Researcher: The target is a Panacea domain-containing protein from Escherichia coli, possibly just one domain of it. The site consists of helices and a short loop, and the binder is a nanobody.

Target sequence: MATSTVNDIADYLLFFAHEHGDQITPPKLQKLVFYADAWYMALNDDRELIQNQFEAWGCGPVVRELYTRFAQYQWRPIDEEIKRPELPEEVAKHLDEVYQVFGGFSLYELEQLTQQEKP

Starting binder: QVQLVESGGGLVQTGDSLRLSCAASGRSLSDAAMGWFRQAPGKERELVAAIISSGIVAYYADFAKGRFTISRDNAKNMLYLRMSSLKPEDTAVYYCAANEKGIMSSRPESYDYWGQGTQVTVSS

Modelled complex:
Amino acid sequence: MATSTVNDIADYLLFFAHEHGDQITPPKLQKLVFYADAWYMALNDDRELIQNQFEAWGCGPVVRELYTRFAQYQWRPIDEEIKRPELPEEVAKHLDEVYQVFGGFSLYELEQLTQQEKP
Amino acid sequence: QVQLVESGGGLVQTGDSLRLSCAASGRSLSDAAMGWFRQAPGKERELVAAIISSGIVAYYADFAKGRFTISRDNAKNMLYLRMSSLKPEDTAVYYCAANEKGIMSSRPESYDYWGQGTQVTVSS
């Protein structure tokens, strides 16, 4: 049973990025959340990581709740202070790995990866 | 403490293959993400390929896809880059790099350790 909210997932990824001296824009955050959910489903018999639906927008899949939350940043890095959320250990480990694989690349570089390897 | 030493560079002809090796010493890098970067004269250092600590997932720059293969042997503390179908534009100094945080990245500043580089020259 999924017990994590999309905001907890986003907060963890932002917290991890900030701890490593990195900055994430809203579009990159959406992409990382998409990969986290897609990769989780691939590894866990299609069990979803989050319960929110991704909407198909021109810039790619978007969770509306996160868009609304970070709309003020537009394309600028999300620089507000983020507390580490409480997450199940297995979810936190999954998100660490998602960031290790995807987090060090630009949005453009991630677009190239998506075109070649689909979850 | 950690030292990275590249080898396997040299002068080759268009269409040839070449295998670069990177030997790590001082400490095991089995938990590090690793990568190959290259720098041609007058250009910025750019990512060629990166690989996570387990060796299961790799990223390739567009120019490398289909021609280059990154791999690692954690037991021997080694990183490899097999290059095939080499072109003159592949001419560069190739660098081995390691990021102990385990994060693959296209940004050179994310990597903690660097080798001295090995020259690859591809003649037409």

How do they meet?

Modeller: Every structure and outcome here is predicted, with no binder made or measured. Numbering is sequential along each chain, not by an antibody scheme. The binder's CDR3 loop lies against target His20, Gln100, Gly104 and Phe105, while CDR2 touches target Val101 and Phe105.

Researcher: Take threonine in place of binder Ala58, which has no steady contact, and glutamine in place of Lys101, which rests on target His20.

Modeller: This design ranks better and becomes the current lead. In CDR2, Thr58 grazes target Leu113 and Ile52 gains contact with target Gln100. In CDR3, Gln101 stays against target His20 and adds a backbone hydrogen bond to Gln100. That extra anchoring may help, though neither substitution is isolated.

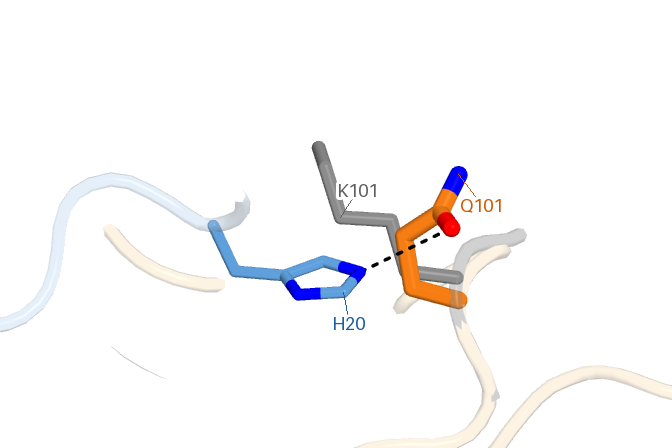
Glutamine in place of binder Lys101 beside target His20, with the old side chain gray, the new orange and the target blue. Only one of the repeated predictions is pictured each time, with dashes for its possible hydrogen bonds; only those that persist from model to model count as bonds in the text.

Researcher: What about serine in place of Ile52, which touches target Gln100 and Val101, and proline in place of Ser106, which meets target Phe105 and hydrogen-bonds to Gly104 and Glu109?

Modeller: It scores far below the lead, with no reliable placement. Proline lacks both an amide hydrogen and a hydroxyl, so it probably forfeits those bonds.

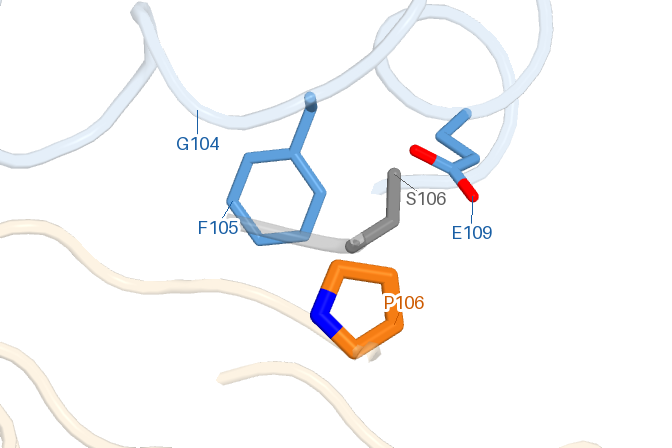
Proline in place of binder Ser106, near target Gly104, Phe105 and Glu109.

Researcher: Consider serine in place of Gly55, tyrosine in place of Gly102 and asparagine in place of Ser105.

Modeller: Binder Gly55 has no steady partner, Gly102 brushes target Gln100, and Ser105 hydrogen-bonds to the backbone of target Gly104. The design ranks far worse, and its pose is uncertain. Replacing glycines may restrict the shapes these loops need.

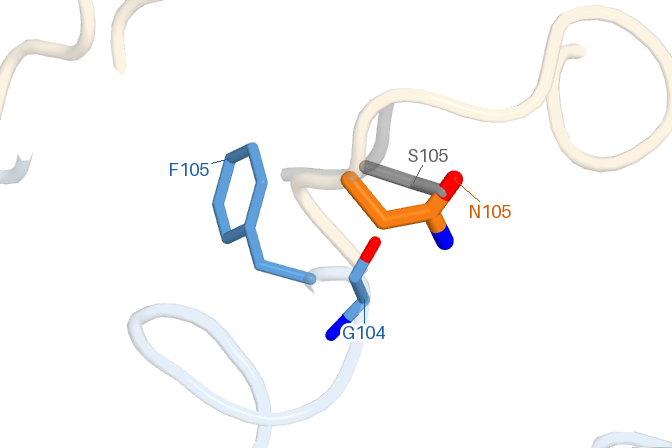
Asparagine in place of binder Ser105, overlaid on the lead's pose by target Gly104 and Phe105.

Researcher: And histidine in place of Tyr59, which lies against target Phe105, Glu109 and Leu113, with leucine in place of the hydrogen-bonding Ser106?

Modeller: That is computed to be unfavorable. His59 retains only target Phe105, while Leu106 touches target Phe105 and Glu109 without either hydrogen bond. The binder shifts, reaching target Trp39 but losing contacts with Gln100. A smaller ring and a missing hydroxyl could both contribute.

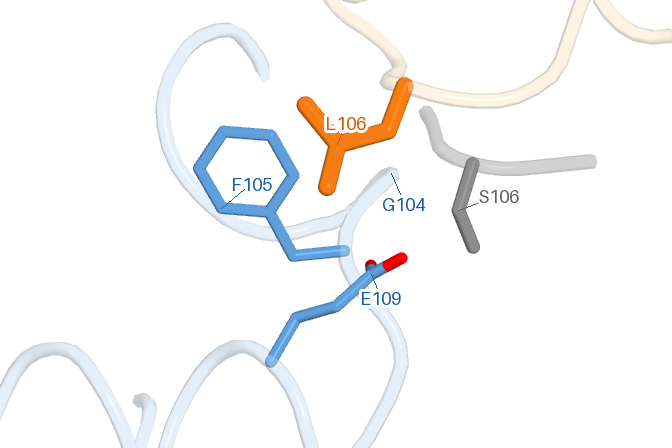
Leucine in place of binder Ser106, near target Gly104, Phe105 and Glu109.

Researcher: What of threonine in place of Ile56, tyrosine in place of Thr58 and tyrosine in place of Gly102?

Modeller: The originals only skim target Glu117, Leu113 and Gln100, respectively. The design scores far below the lead and has no dependable pose. Such light contacts explain little, though the rings may be too bulky.

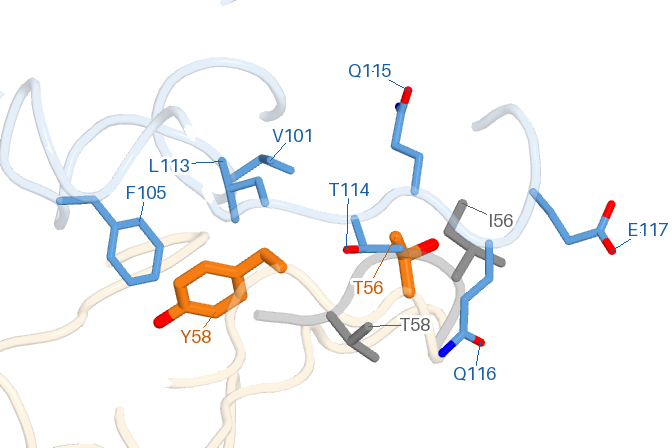
Tyrosine in place of binder Thr58 and threonine in place of Ile56, overlaid near target Leu113 and Glu117.

Researcher: Suppose we have serine in place of Gly102, serine in place of Met104 and asparagine in place of Ser105.

Modeller: Binder Gly102 and Ser105 meet target Gln100 and Gly104. Met104 covers target Val101 and Phe105 and bonds backbone to backbone with Gln100. This ranks far worse, with no clear docking. Changing all three may disturb CDR3's shape.

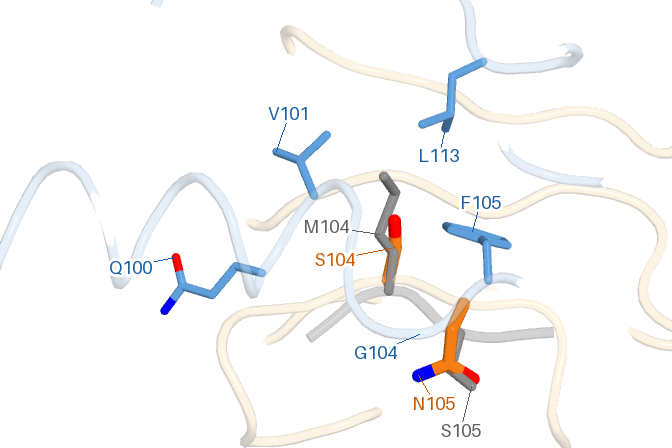
Asparagine in place of binder Ser105 and serine in place of Met104, overlaid near target Gln100, Gly104 and Phe105.

Researcher: How about methionine in place of Ile52, asparagine in place of Tyr59 and serine in place of Arg107?

Modeller: Ile52 meets target Gln100 and Val101, Tyr59 covers the patch around target Phe105, and Arg107 forms a salt bridge with target Asp22. The combination is computed to be strongly unfavorable, leaving the placement unresolved. Losing aromatic packing and a charge pair is a plausible cause.

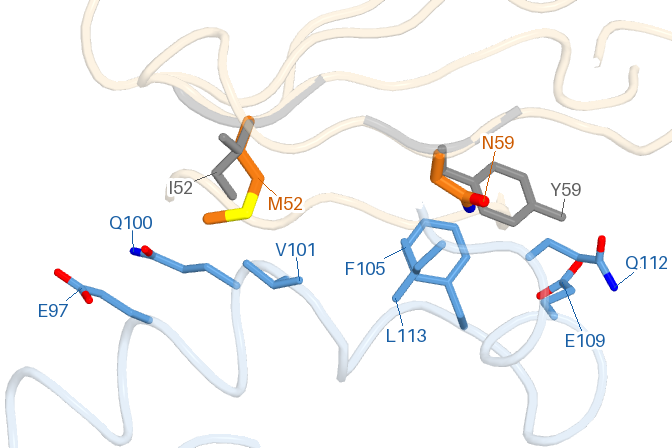
Asparagine in place of binder Tyr59 and methionine in place of Ile52, overlaid near target Val101, Phe105 and Leu113.

Researcher: Take proline in place of Ile103, alanine in place of Met104 and glycine in place of Ser106.

Modeller: Ile103 sits against target His20, Tyr99 and Gln100, and the other two flank target Phe105. The design ranks far worse, without a trustworthy pose. Proline may bend the loop while glycine removes the hydroxyl serving target Glu109.

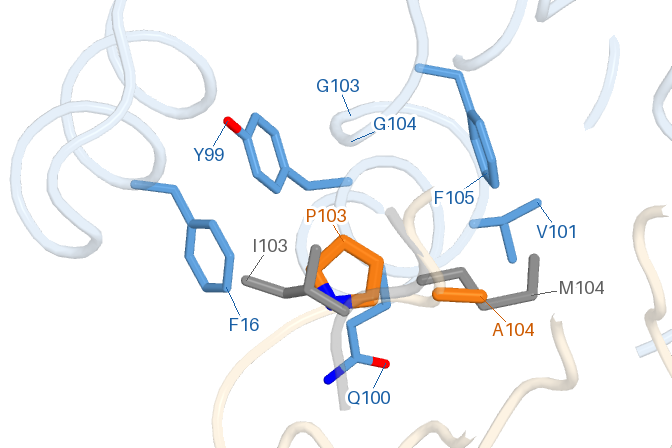
Proline in place of binder Ile103 and alanine in place of Met104, overlaid near target Tyr99, Gln100 and Phe105.

Researcher: And lysine in place of Met104, over target Val101 and Phe105, with asparagine in place of Arg107, the partner of target Asp22?

Modeller: It scores far below the lead, and no convincing complex emerges. Lysine would bring charge onto a hydrophobic surface, and asparagine cannot keep the salt bridge.

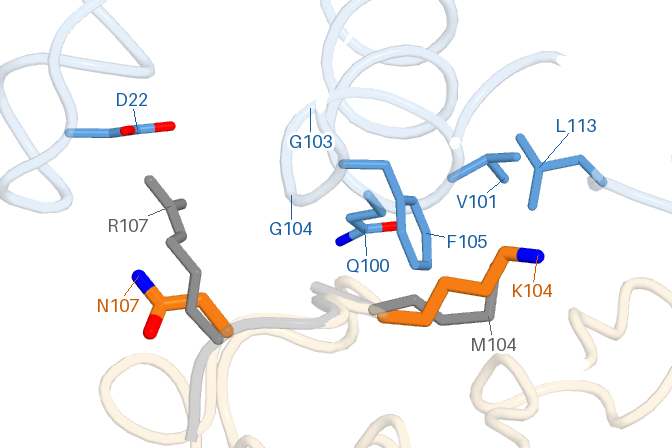
Lysine in place of binder Met104 and asparagine in place of Arg107, overlaid near target Asp22, Val101 and Phe105.

Researcher: What about serine in place of Ile52, lysine in place of Gln101 and alanine in place of Met104?

Modeller: All three originals contact target Gln100, and between them they also touch His20, Val101 and Phe105. This design ranks far better and becomes the current lead, with all three substitutions carried forward. The pose shifts. Ser52 hydrogen-bonds to target Glu97, Lys101 just grazes target His20, and Ala104 keeps the backbone bond to target Gln100. Binder Asp31 and Ala33 in CDR1 now reach Gln100 too, and framework Leu47 meets target Phe105, although binder Ser105 and Ser106 lose their bonds to target Gly104.

Smaller side chains may let the binder settle differently, with a hydroxyl facing the acid. Ser52 and Ala104 each appear in an earlier, much poorer design, so their context seems to matter.

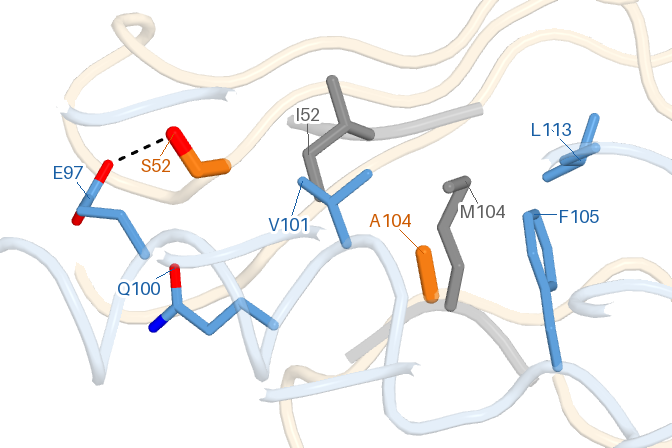
Alanine in place of binder Met104 and serine in place of Ile52, near target Glu97, Gln100 and Phe105.

Researcher: Consider leucine in place of Ile51, lysine in place of Tyr59 and threonine in place of Ser106.

Modeller: Ile51 brushes target Val101, Tyr59 now rests on target Phe102, Phe105 and Leu113, and Ser106 still bonds to target Glu109. The result scores far below the new lead, with no reliable pose. Lysine probably suits that hydrophobic patch poorly.

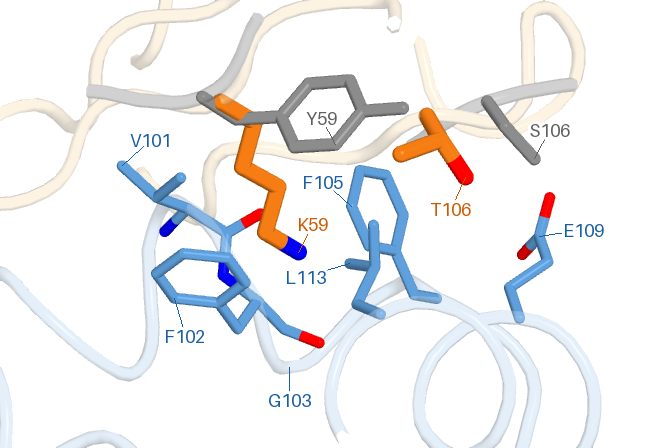
Lysine in place of binder Tyr59 and threonine in place of Ser106, overlaid near target Phe102, Phe105 and Glu109.

Researcher: And serine in place of Ala33, which touches target Gln100, with aspartate in place of Ser106, beside target Phe105 and Glu109?

Modeller: That is computed to be strongly unfavorable. Asp106 still touches target Phe105 but puts negative charge near Glu109, likely trading a hydrogen bond for repulsion. Ser33 hardly reaches target Gln100, and binder Asp31 and Ile103 lose their hold on it.

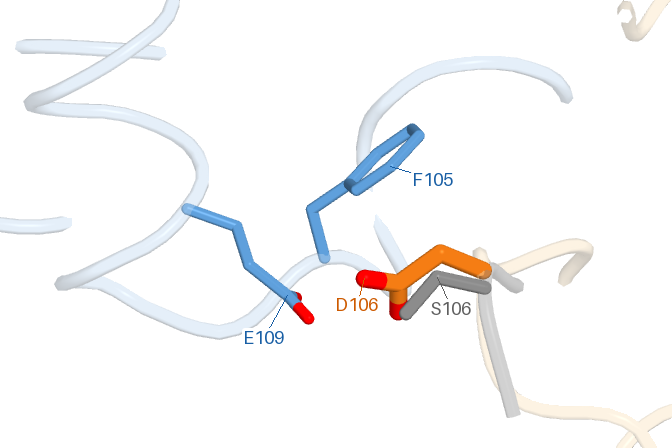
Aspartate in place of binder Ser106, near target Phe105 and Glu109.

Researcher: What of threonine in place of Ser52, threonine in place of Lys101 and glycine in place of Ser105?

Modeller: Ser52 bonds to target Glu97, Lys101 skims target His20, and Ser105 grazes target Gly104 and Phe105. The design ranks far worse, its placement uncertain. Threonine keeps a hydroxyl, so the contacts offer no clear explanation, though its methyl might crowd position 52.

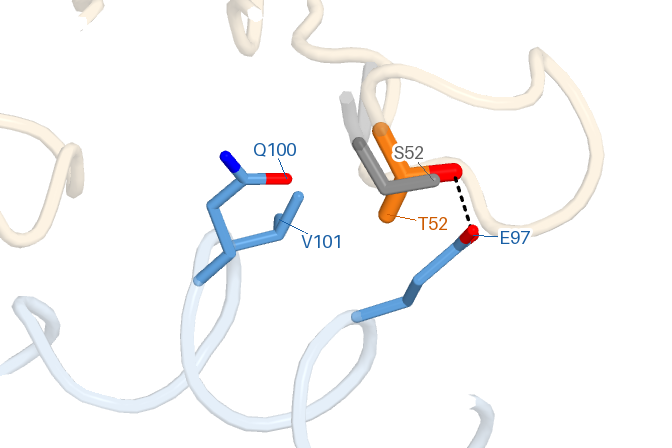
Threonine in place of binder Ser52, near target Glu97, Gln100 and Val101.

Researcher: Take isoleucine in place of Lys101, methionine in place of Ala104 and leucine in place of Ser110.

Modeller: Lys101 brushes target His20, Ala104 bonds to target Gln100, and Ser110 has no steady contact. This scores far below the lead. Ile101 meets target His20 and bonds to Gln100, Met104 reaches target Phe105, and Leu110 finds no partner. The pose moves, gaining some bonds but losing the contacts of binder Asp31, Ala33 and Leu47. Methionine's bulk may prevent the lead's fit.

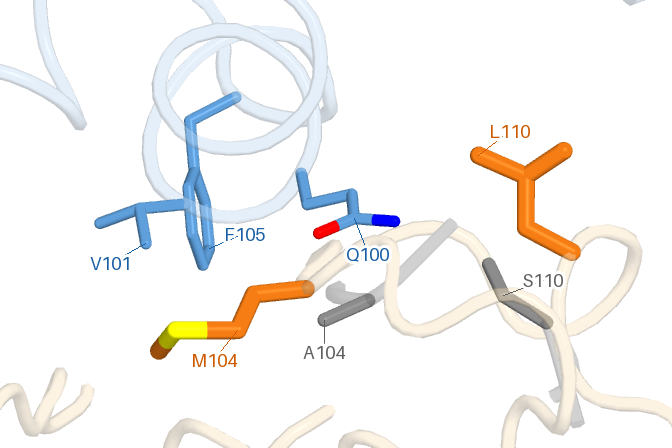
Methionine in place of binder Ala104 and leucine in place of Ser110, with target Gln100, Val101 and Phe105.

Researcher: How about alanine in place of Thr58, methionine in place of Ala104 and proline in place of Ser106?

Modeller: Thr58 lightly touches target Trp39, Val101 and Phe102, while the others bond to target Gln100 and Glu109. It ranks far worse. Met104 covers target Val101 and Phe105, Pro106 lacks the bond to target Glu109, and CDR2 shifts to bond with target Thr114 and Gln116. Binder Asp31, Ala33 and Leu47 again lose their contacts, which implicates methionine without isolating it.

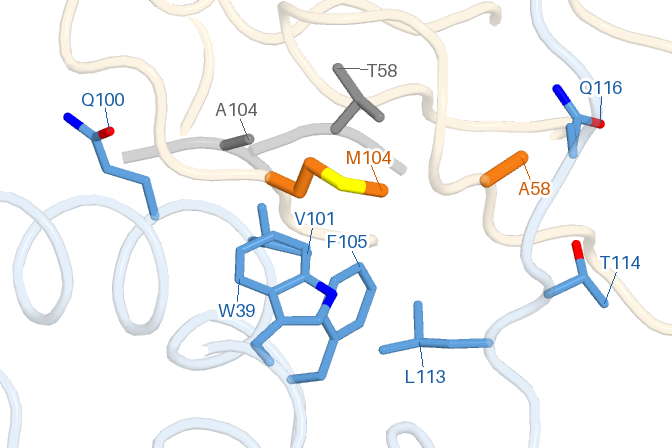
Methionine in place of binder Ala104 and alanine in place of Thr58, near target Gln100, Phe105 and Thr114.

Researcher: Suppose we have asparagine in place of Ser52, glutamine in place of Ser54 and proline in place of Ile103.

Modeller: Both serines hydrogen-bond to target Glu97, and Ile103 lies on target His20, Tyr99 and Gln100. The set is computed to be strongly unfavorable, with no dependable docking. Longer amides may overshoot the acid, and proline may distort CDR3.

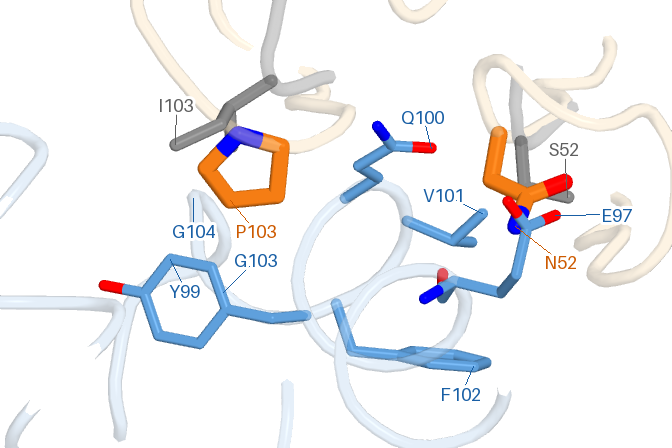
Proline in place of binder Ile103 and asparagine in place of Ser52, overlaid near target Glu97, Tyr99 and Gln100.

Researcher: And tryptophan in place of Ile51, asparagine in place of Ser53 and histidine in place of Gly55?

Modeller: Ser53 bonds to target Glu97 and Gln100, while Ile51 and Gly55 graze target Val101 and Glu97, respectively. The design scores far below the lead and cannot be placed with confidence. All three residues grow, probably crowding CDR2.

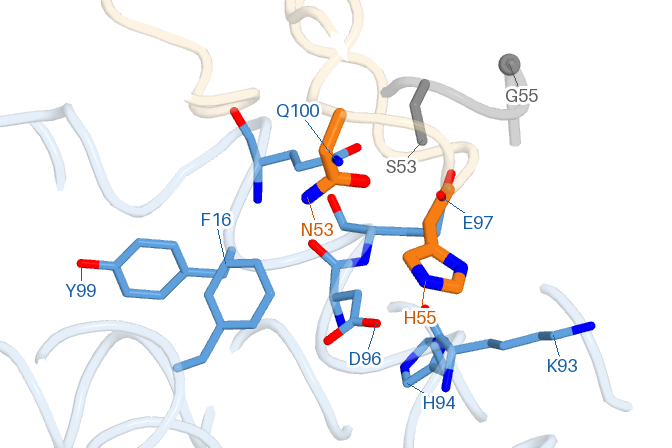
Asparagine in place of binder Ser53 and histidine in place of Gly55, overlaid near target Glu97 and Gln100.

Researcher: What about lysine in place of Tyr59, serine in place of Ala104 and glycine in place of Ser106?

Modeller: Tyr59 covers target Phe102, Phe105 and Leu113, and the others bond to target Gln100 and Glu109. This ranks far worse, with the pose unresolved. Losing the aromatic ring and the hydroxyl at 106 likely undermines the fit around target Phe105.

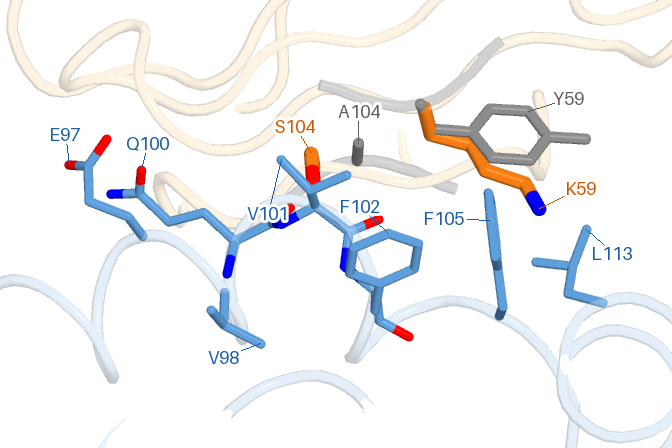
Lysine in place of binder Tyr59 and serine in place of Ala104, overlaid near target Gln100, Phe102 and Phe105.

Researcher: Which design is best overall?

Modeller: The current lead, with serine in place of Ile52, threonine in place of Ala58 and alanine in place of Met104. It ranks far better than the start, and its predicted interface is moderately confident.

Final binder: QVQLVESGGGLVQTGDSLRLSCAASGRSLSDAAMGWFRQAPGKERELVAAISSSGIVTYYADFAKGRFTISRDNAKNMLYLRMSSLKPEDTAVYYCAANEKGIASSRPESYDYWGQGTQVTVSS

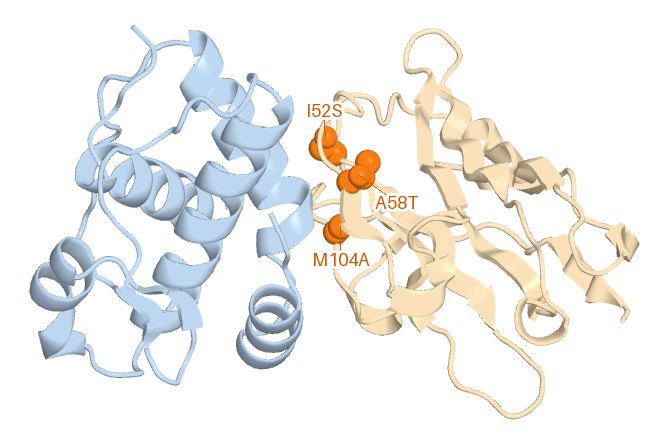
The final complex, with the target pale blue, the binder pale orange and side chains that differ from the start as orange spheres.

Researcher: So what does this target want from a binder?

Modeller: The predictions favor small hydrogen-bonding side chains at binder positions 52 to 54, facing target Glu97, and serine at 106, facing target Glu109. They favor hydrophobic packing from binder Val57 around target Trp39 and Val101, from Ile103 on target His20 and Tyr99, and from an aromatic Tyr59 on target Phe102, Phe105 and Leu113. Alongside Ser52, a small alanine at 104 appears to keep its backbone bond while letting CDR1 reach target Gln100.

They disfavor bulkier residues in the serine cluster, charge on the hydrophobic patch, an acid beside target Glu109, and proline at binder 103 or 106. Because the substitutions all come in groups, each preference remains an inference.